Scientist: The target is a HEAT repeat domain-containing protein from Oscillatoriales: MIEDKSVKTSNVQNSVISTGNVVGNITNTHSTSAQQKNLTEAAAEIQQLLAQLSQSYPTTTAKEKRDLAIKAIEEIDKNPDIKAKVINALRAGGTAALMELINNPVVRILTPMLDSLLEDAN

The starting design is a 76-residue minibinder: SAAEENARELEHAANLIAKFILRLLRRKYSGRRLRRALRRRVRRAVKAAAKFEGVSDADVKKVIRKVIRKALKKIQ

Predicted structure:
């Protein structure tokens, strides 16, 4: 058995420094091919939106990055097409899996806001 | 101090979270149902956000109380 305690979604190595806590092993979240596609598409939409907002808003401090994440959720709520993709991904794979694919620890505030968005849609 | 600054930062984020949650809930609820749902959802969301901010439980409770009070005033 390979002893890899450092766990990420994609990876088999155990380094590192940064990740004692990513240590949820990758295999702990099983998803079908369709679920994975939904999650990947939603993560890409959120990553693109964050990148676009970063062109207009400062992102230097942790506060600024949190504000950016909140702006991103507000934009998702306003855009029915993106919102539907995000909701479908949340229903299929859950918020934790989506946040893992977004892979941006500075915007962790998205987690409770995505949970709220999902709860509102249900 | 660092603790006070962390609490102020959480309060700022919590107000934005509460504003967003209120906008969502107003689409479905009014009156007493709205107020109850707002208290529940904001408390849960701010506690989750506080997990990442290094804010004491006592300060988190203060932030939650302030933020909910402010959001409830908007409902009238």
């Amino acid at each position: 058995m390979i002893e890899d305690k450092s766990v990420k979604t994609s990876n088999v190595q155990n380094s590192v420094i940064s990740t004692g806590n990513v240590v949820g092993n990758i295999t702990n979240t099983h998803s079908t091919s369709a679920q994975q596609k939904n999650l990947t598409e939603a993560a890409a939409e959120i990553q693109q939106l964050l990148a676009q907002l970063s062109q207009s808003y400062p992102t230097t401090t942790a506060k600024e990055k949190r504000d950016l994440a909140i702006k991103a959720i507000e934009e998702i709520d306003k855009n029915p097409d993106i919102k539907a993709k995000v909701i479908n991904a949340l229903r299929a794979g859950g918020t934790a899996a989506l946040m893992e694919l977004i892979n941006n620890p500075v915007v962790r505030i998205l987690t409770p806001m995505l949970d709220s968005l999902l709860e509102d849609a249900n | 101090s660092a603790a006070e600054e962390n609490a102020r930062e959480l309060e700022h984020a919590a107000n934005l979270i509460a504003k967003f949650i209120l906008r969502l809930l107003r689409r479905k609820y009014s009156g007493r149902r709205l107020r109850r749902a707002l208290r529940r959802r904001v408390r849960r969301a701010v506690k989750a956000a506080a997990k990442f901010e290094g804010v004491s439980d006592a300060d988190v409770k203060k932030v939650i109380r302030k933020v909910i009070r402010k959001a409830l005033k908007k409902i009238q």

Where do they meet?

Colleague: The binder's first two helices lie against a helical patch of the target, where nonpolar I70, I73, I109, M113 and L117 are accompanied by charged residues such as R66, D77, R108 and E119. All structures and outcomes here are computed rather than measured, so every effect on binding is a prediction. Each variant is made from, and compared with, the best design so far, called the working design.

Scientist: What does F20M+L24K do?

Colleague: In binder helix 1, F20 touches target I73, E74 and M113, while L24 touches target S116, L117 and D120. The variant ranks far lower and cannot be placed reliably on the target. Losing the ring or burying a charge could each hurt, but the pair doesn't separate them.

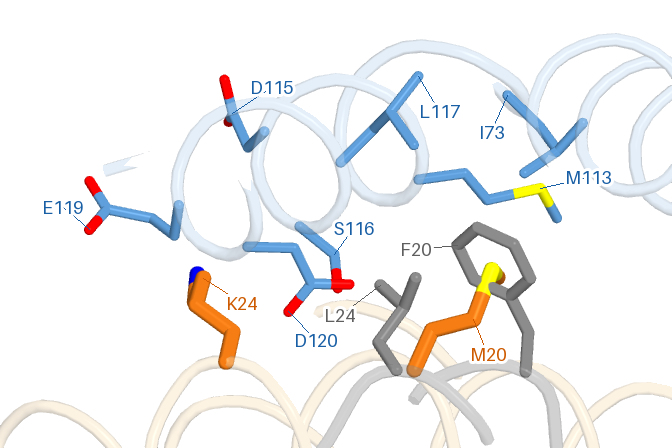
F20M+L24K, with old side chains gray, new ones orange and target residues blue, including I73, M113 and L117. Here and below, any dashes link polar atoms that lie close in one sampled model; the description keeps to bonds found in a majority of the models.

Scientist: And F52Y?

Colleague: F52, in binder helix 2, rests against target R108. The ranking is essentially unchanged. Tyrosine only grazes target A62 and R108, and binder I17 loses target I109. The added hydroxyl seems to offer nothing useful.

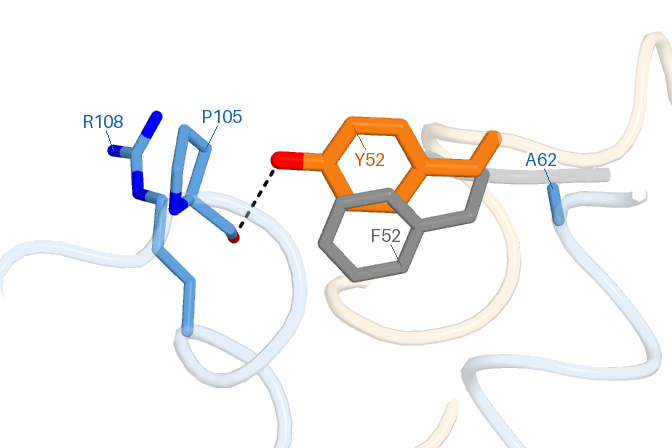
F52Y near target A62, P105 and R108, with the old binder overlaid on the new pose.

Scientist: What about F20N?

Colleague: A small polar amide replaces the ring that meets target I73, E74 and M113. This is a predicted loss, with no dependable pose. Asparagine probably covers the nonpolar surface poorly.

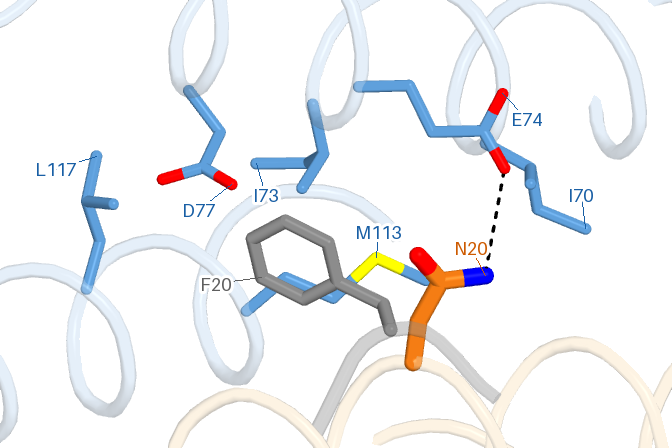
F20N among target I70, I73, M113 and L117.

Scientist: And F20S?

Colleague: The same ring, beside target I73 and M113, becomes a short side chain with a hydroxyl. It ranks far lower, and its placement is uncertain. Serine likely leaves even more space unfilled than asparagine.

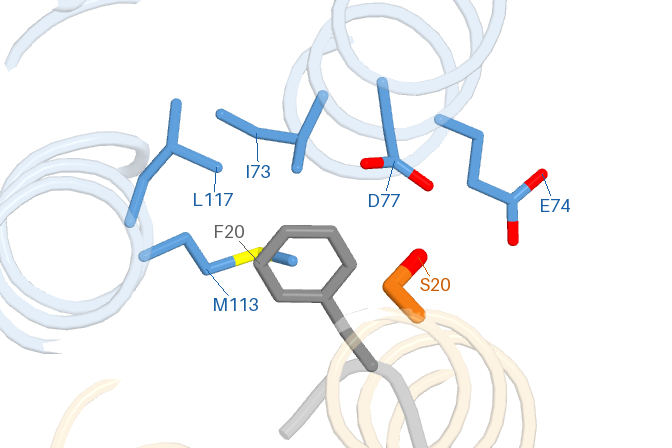
F20S with target I73, E74 and M113.

Scientist: How does E9L+F20A fare?

Colleague: Binder E9, in helix 1, forms a salt bridge with target R66, and F20 covers target I73 and M113. The predicted loss is large, and no clear pose emerges. Alanine's small size is a plausible cause, though removing the bridge may contribute.

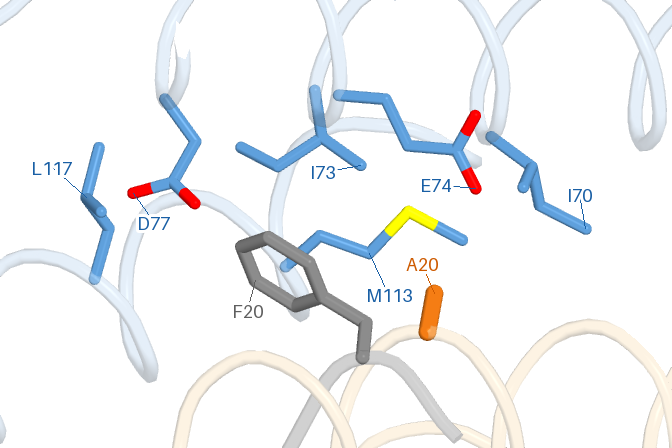
F20A beside target I70, I73 and M113.

Scientist: What happens with R41I?

Colleague: R41, in binder helix 2, lies against target E119 and forms a salt bridge with it. The variant ranks lower. Isoleucine still touches E119 but cannot pair with its charge, which may explain the drop. Binder I17 also loses target I109.

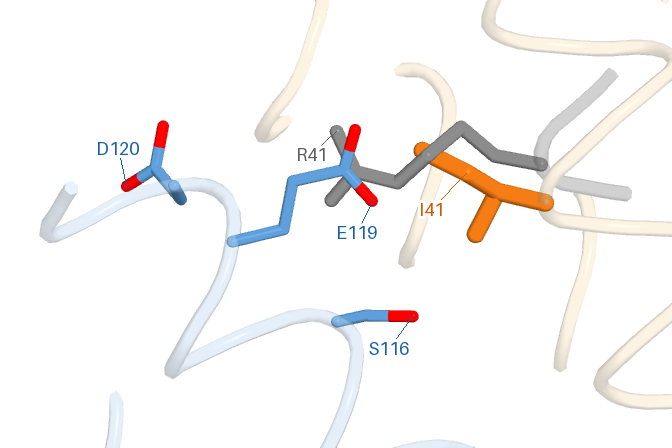
R41I near target S116, E119 and D120.

Scientist: And F20L?

Colleague: Leucine replaces the ring against target I73, E74 and M113, keeping the position nonpolar. The result is a predicted loss, without a trustworthy pose. Being hydrophobic is apparently not enough, and the ring's size or flat shape may matter too.

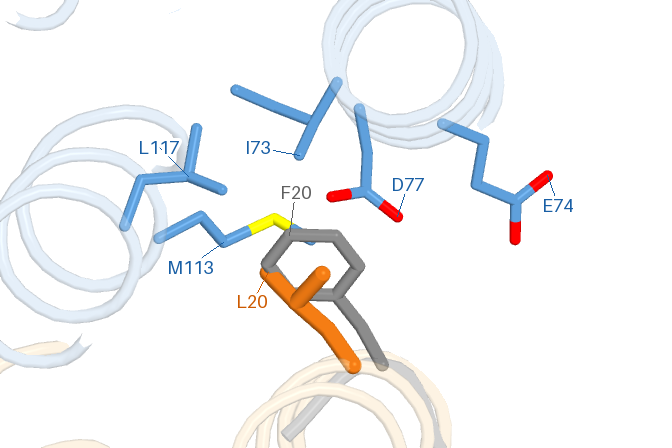
F20L with target I73, M113 and L117.

Scientist: What about F20G?

Colleague: This removes the whole side chain that contacts target I73, E74 and M113. It ranks far lower, with the pose unresolved. Glycine probably both leaves a gap and makes the helix less stable.

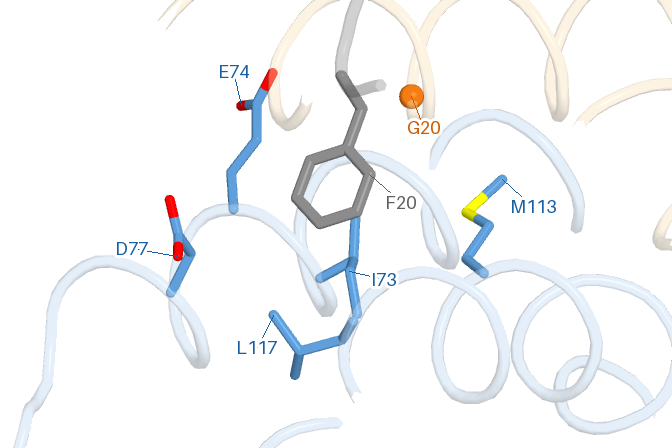
F20G facing target I73, E74 and M113.

Scientist: How does E9H compare?

Colleague: Binder E9 pairs its charge with target R66. The variant ranks about level with the working design. Histidine lies against R66 and makes a backbone hydrogen bond with it, perhaps compensating for the bridge.

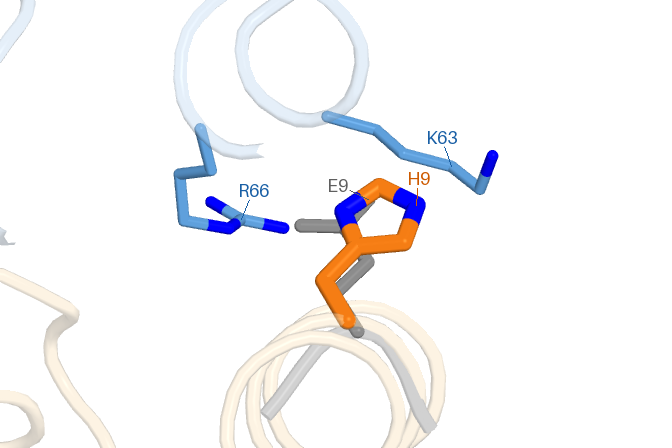
E9H beside target K63 and R66.

Scientist: And R40N?

Colleague: R40, in binder helix 2, makes another salt bridge to target E119. There is no clear predicted gain or loss. Asparagine has no consistent target contact, and binder I17 loses target I109. This bridge looks dispensable, possibly because binder R41 and R44 also reach E119.

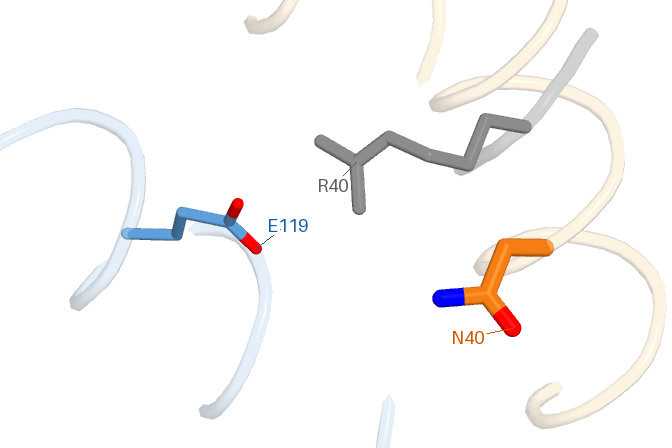
R40N with target E119.

Scientist: What does R27K+F52E do?

Colleague: R27, in binder helix 1, bridges to target D77 but sits near the like charge of target K83. Binder F52 touches target R108. The ranking hardly moves. Lysine makes no lasting contact, glutamate gains a salt bridge to R108, and binder I17 again loses target I109. The changes may offset each other, or both may matter little.

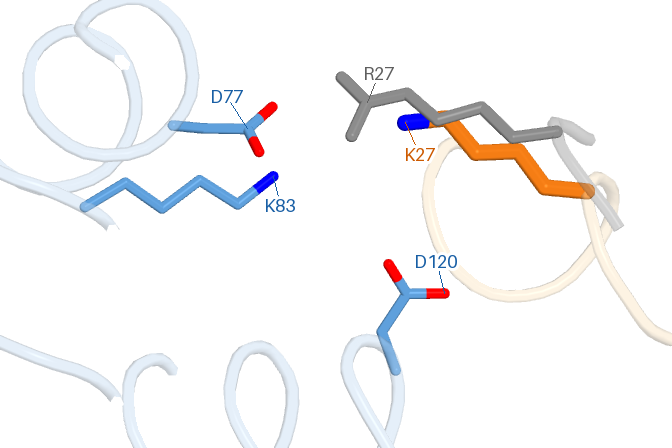
R27K near target D77, K83 and D120.

Scientist: And I17K+R41L?

Colleague: I17, in binder helix 1, contacts target I109 and M113, while binder R41 pairs with target E119. A large predicted loss follows, with no reliable placement. A charge among nonpolar residues and a missing bridge could both be responsible.

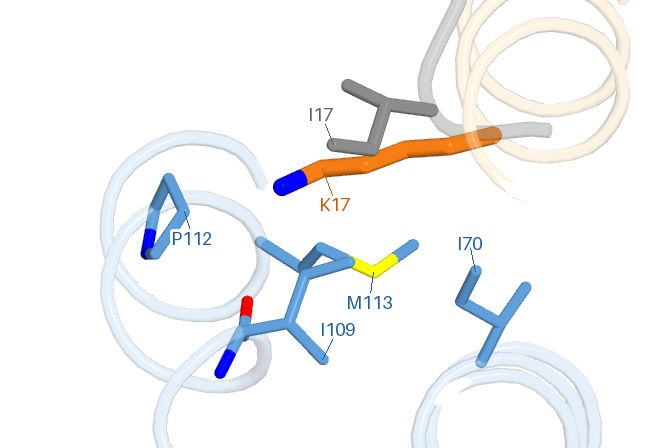
I17K overlaid on the earlier design's pose, with target I70, I109, P112 and M113.

Scientist: What about F52L?

Colleague: The working design is still the starting one, with F52 against target R108. This variant ranks far higher and becomes the working design. Leucine nestles against target A62, K65, P105 and I109. Binder L10, I17 and R44 gain contacts with target R66, I70 and P112, respectively. Binder E9 and R44 lose their salt bridges, and I17 loses target I109. A compact, branched, nonpolar side chain may fit where the aromatic rings and glutamate do not.

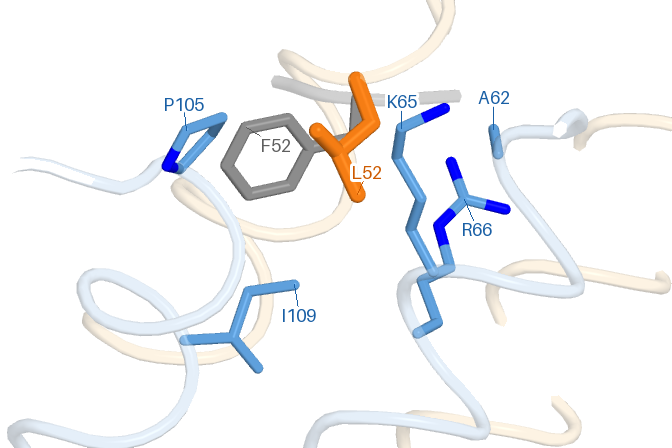
F52L among target A62, K65, P105 and I109, with the old binder overlaid on the new pose.

Scientist: How does F20L+V55L fare from there?

Colleague: Binder F20 now touches target I73, D77, M113 and L117, and V55, in a binder loop, brushes target R66. The pair ranks far lower. L20 keeps only I73 and M113, and L55 has no stable contact. Binder E53 gains a salt bridge to R66, while binder A49 loses its backbone hydrogen bond to it. Reduced coverage at position 20 fits the earlier F20L result, but V55L may share the blame.

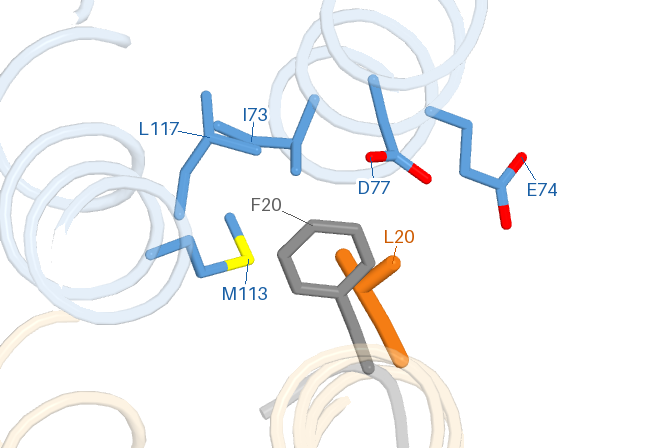
F20L beside target I73, D77, M113 and L117.

Scientist: And A48L+E53H?

Colleague: In binder helix 2, A48 touches target R108 and I109, and E53 touches target A62. This is a predicted gain, and both changes join F52L in the working design. The pose shifts, placing L48 against target T111, P112 and D115, and H53 against target R108. Binder E9 leaves target K63 and regains its bridge to target R66. Binder H12 meets R66 as binder L10 and A13 leave it, with A13 moving to target I109. The larger leucine may fill space that alanine cannot, but neither change is tested alone.

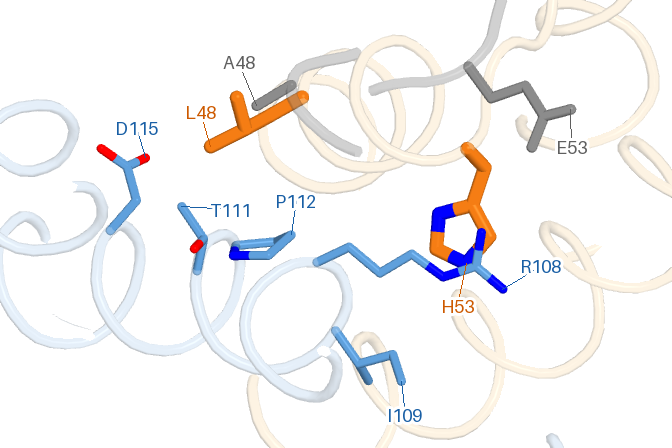
A48L+E53H with target R108, T111, P112 and D115, the old binder overlaid on the new pose.

Scientist: What does I17M+R44E do?

Colleague: Binder I17 now contacts target P112 and M113. R44, in binder helix 2, forms salt bridges with target D115 and E119. The predicted loss is large. In a shifted pose, M17 touches target I70 and M113, while E44 only skims P112. Binder E9 trades its bridge to target R66 for a backbone hydrogen bond. Binder H12 leaves R66, binder A13 returns to it from target I109, and binder F20 gains target E74. Repulsion between glutamate and the acidic patch is a likely cause, though methionine's share is unknown.

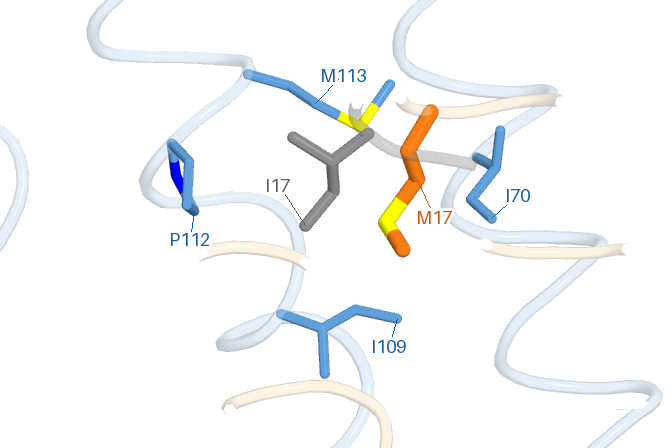
I17M near target I70, I109, P112 and M113.

Scientist: Which design is best overall?

Colleague: A48L+F52L+E53H, which ranks far higher than the start and has a confidently predicted interface: SAAEENARELEHAANLIAKFILRLLRRKYSGRRLRRALRRRVRRAVKLAAKLHGVSDADVKKVIRKVIRKALKKIQ

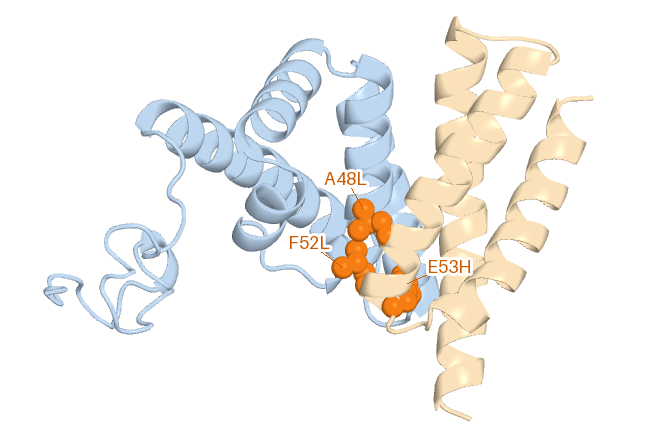
The whole final complex, with the target pale blue, the binder pale orange and side chains that differ from the start as orange spheres.

Scientist: So what does this target want from a binder?

Colleague: The predictions favor a nonpolar face on binder helix 1, with F20 against target I73 and M113, flanked by L16, I17 and L24. Every smaller replacement tried alone at position 20 ranks lower. Lysine at 17 or 24 looks risky, though each appears only in a pair.

On binder helix 2, they favor leucine at 52 over phenylalanine, tyrosine or glutamate. It ends up beside target R108 and T111, so its partners depend on the pose. Binder L48 and H53 are favored together. Arginines at binder 41 and 44 suit the target's acidic D115 and E119 region, so avoid removing or reversing those charges. Binder positions 9, 27 and 40 appear more tolerant, suggesting that not every salt bridge is needed.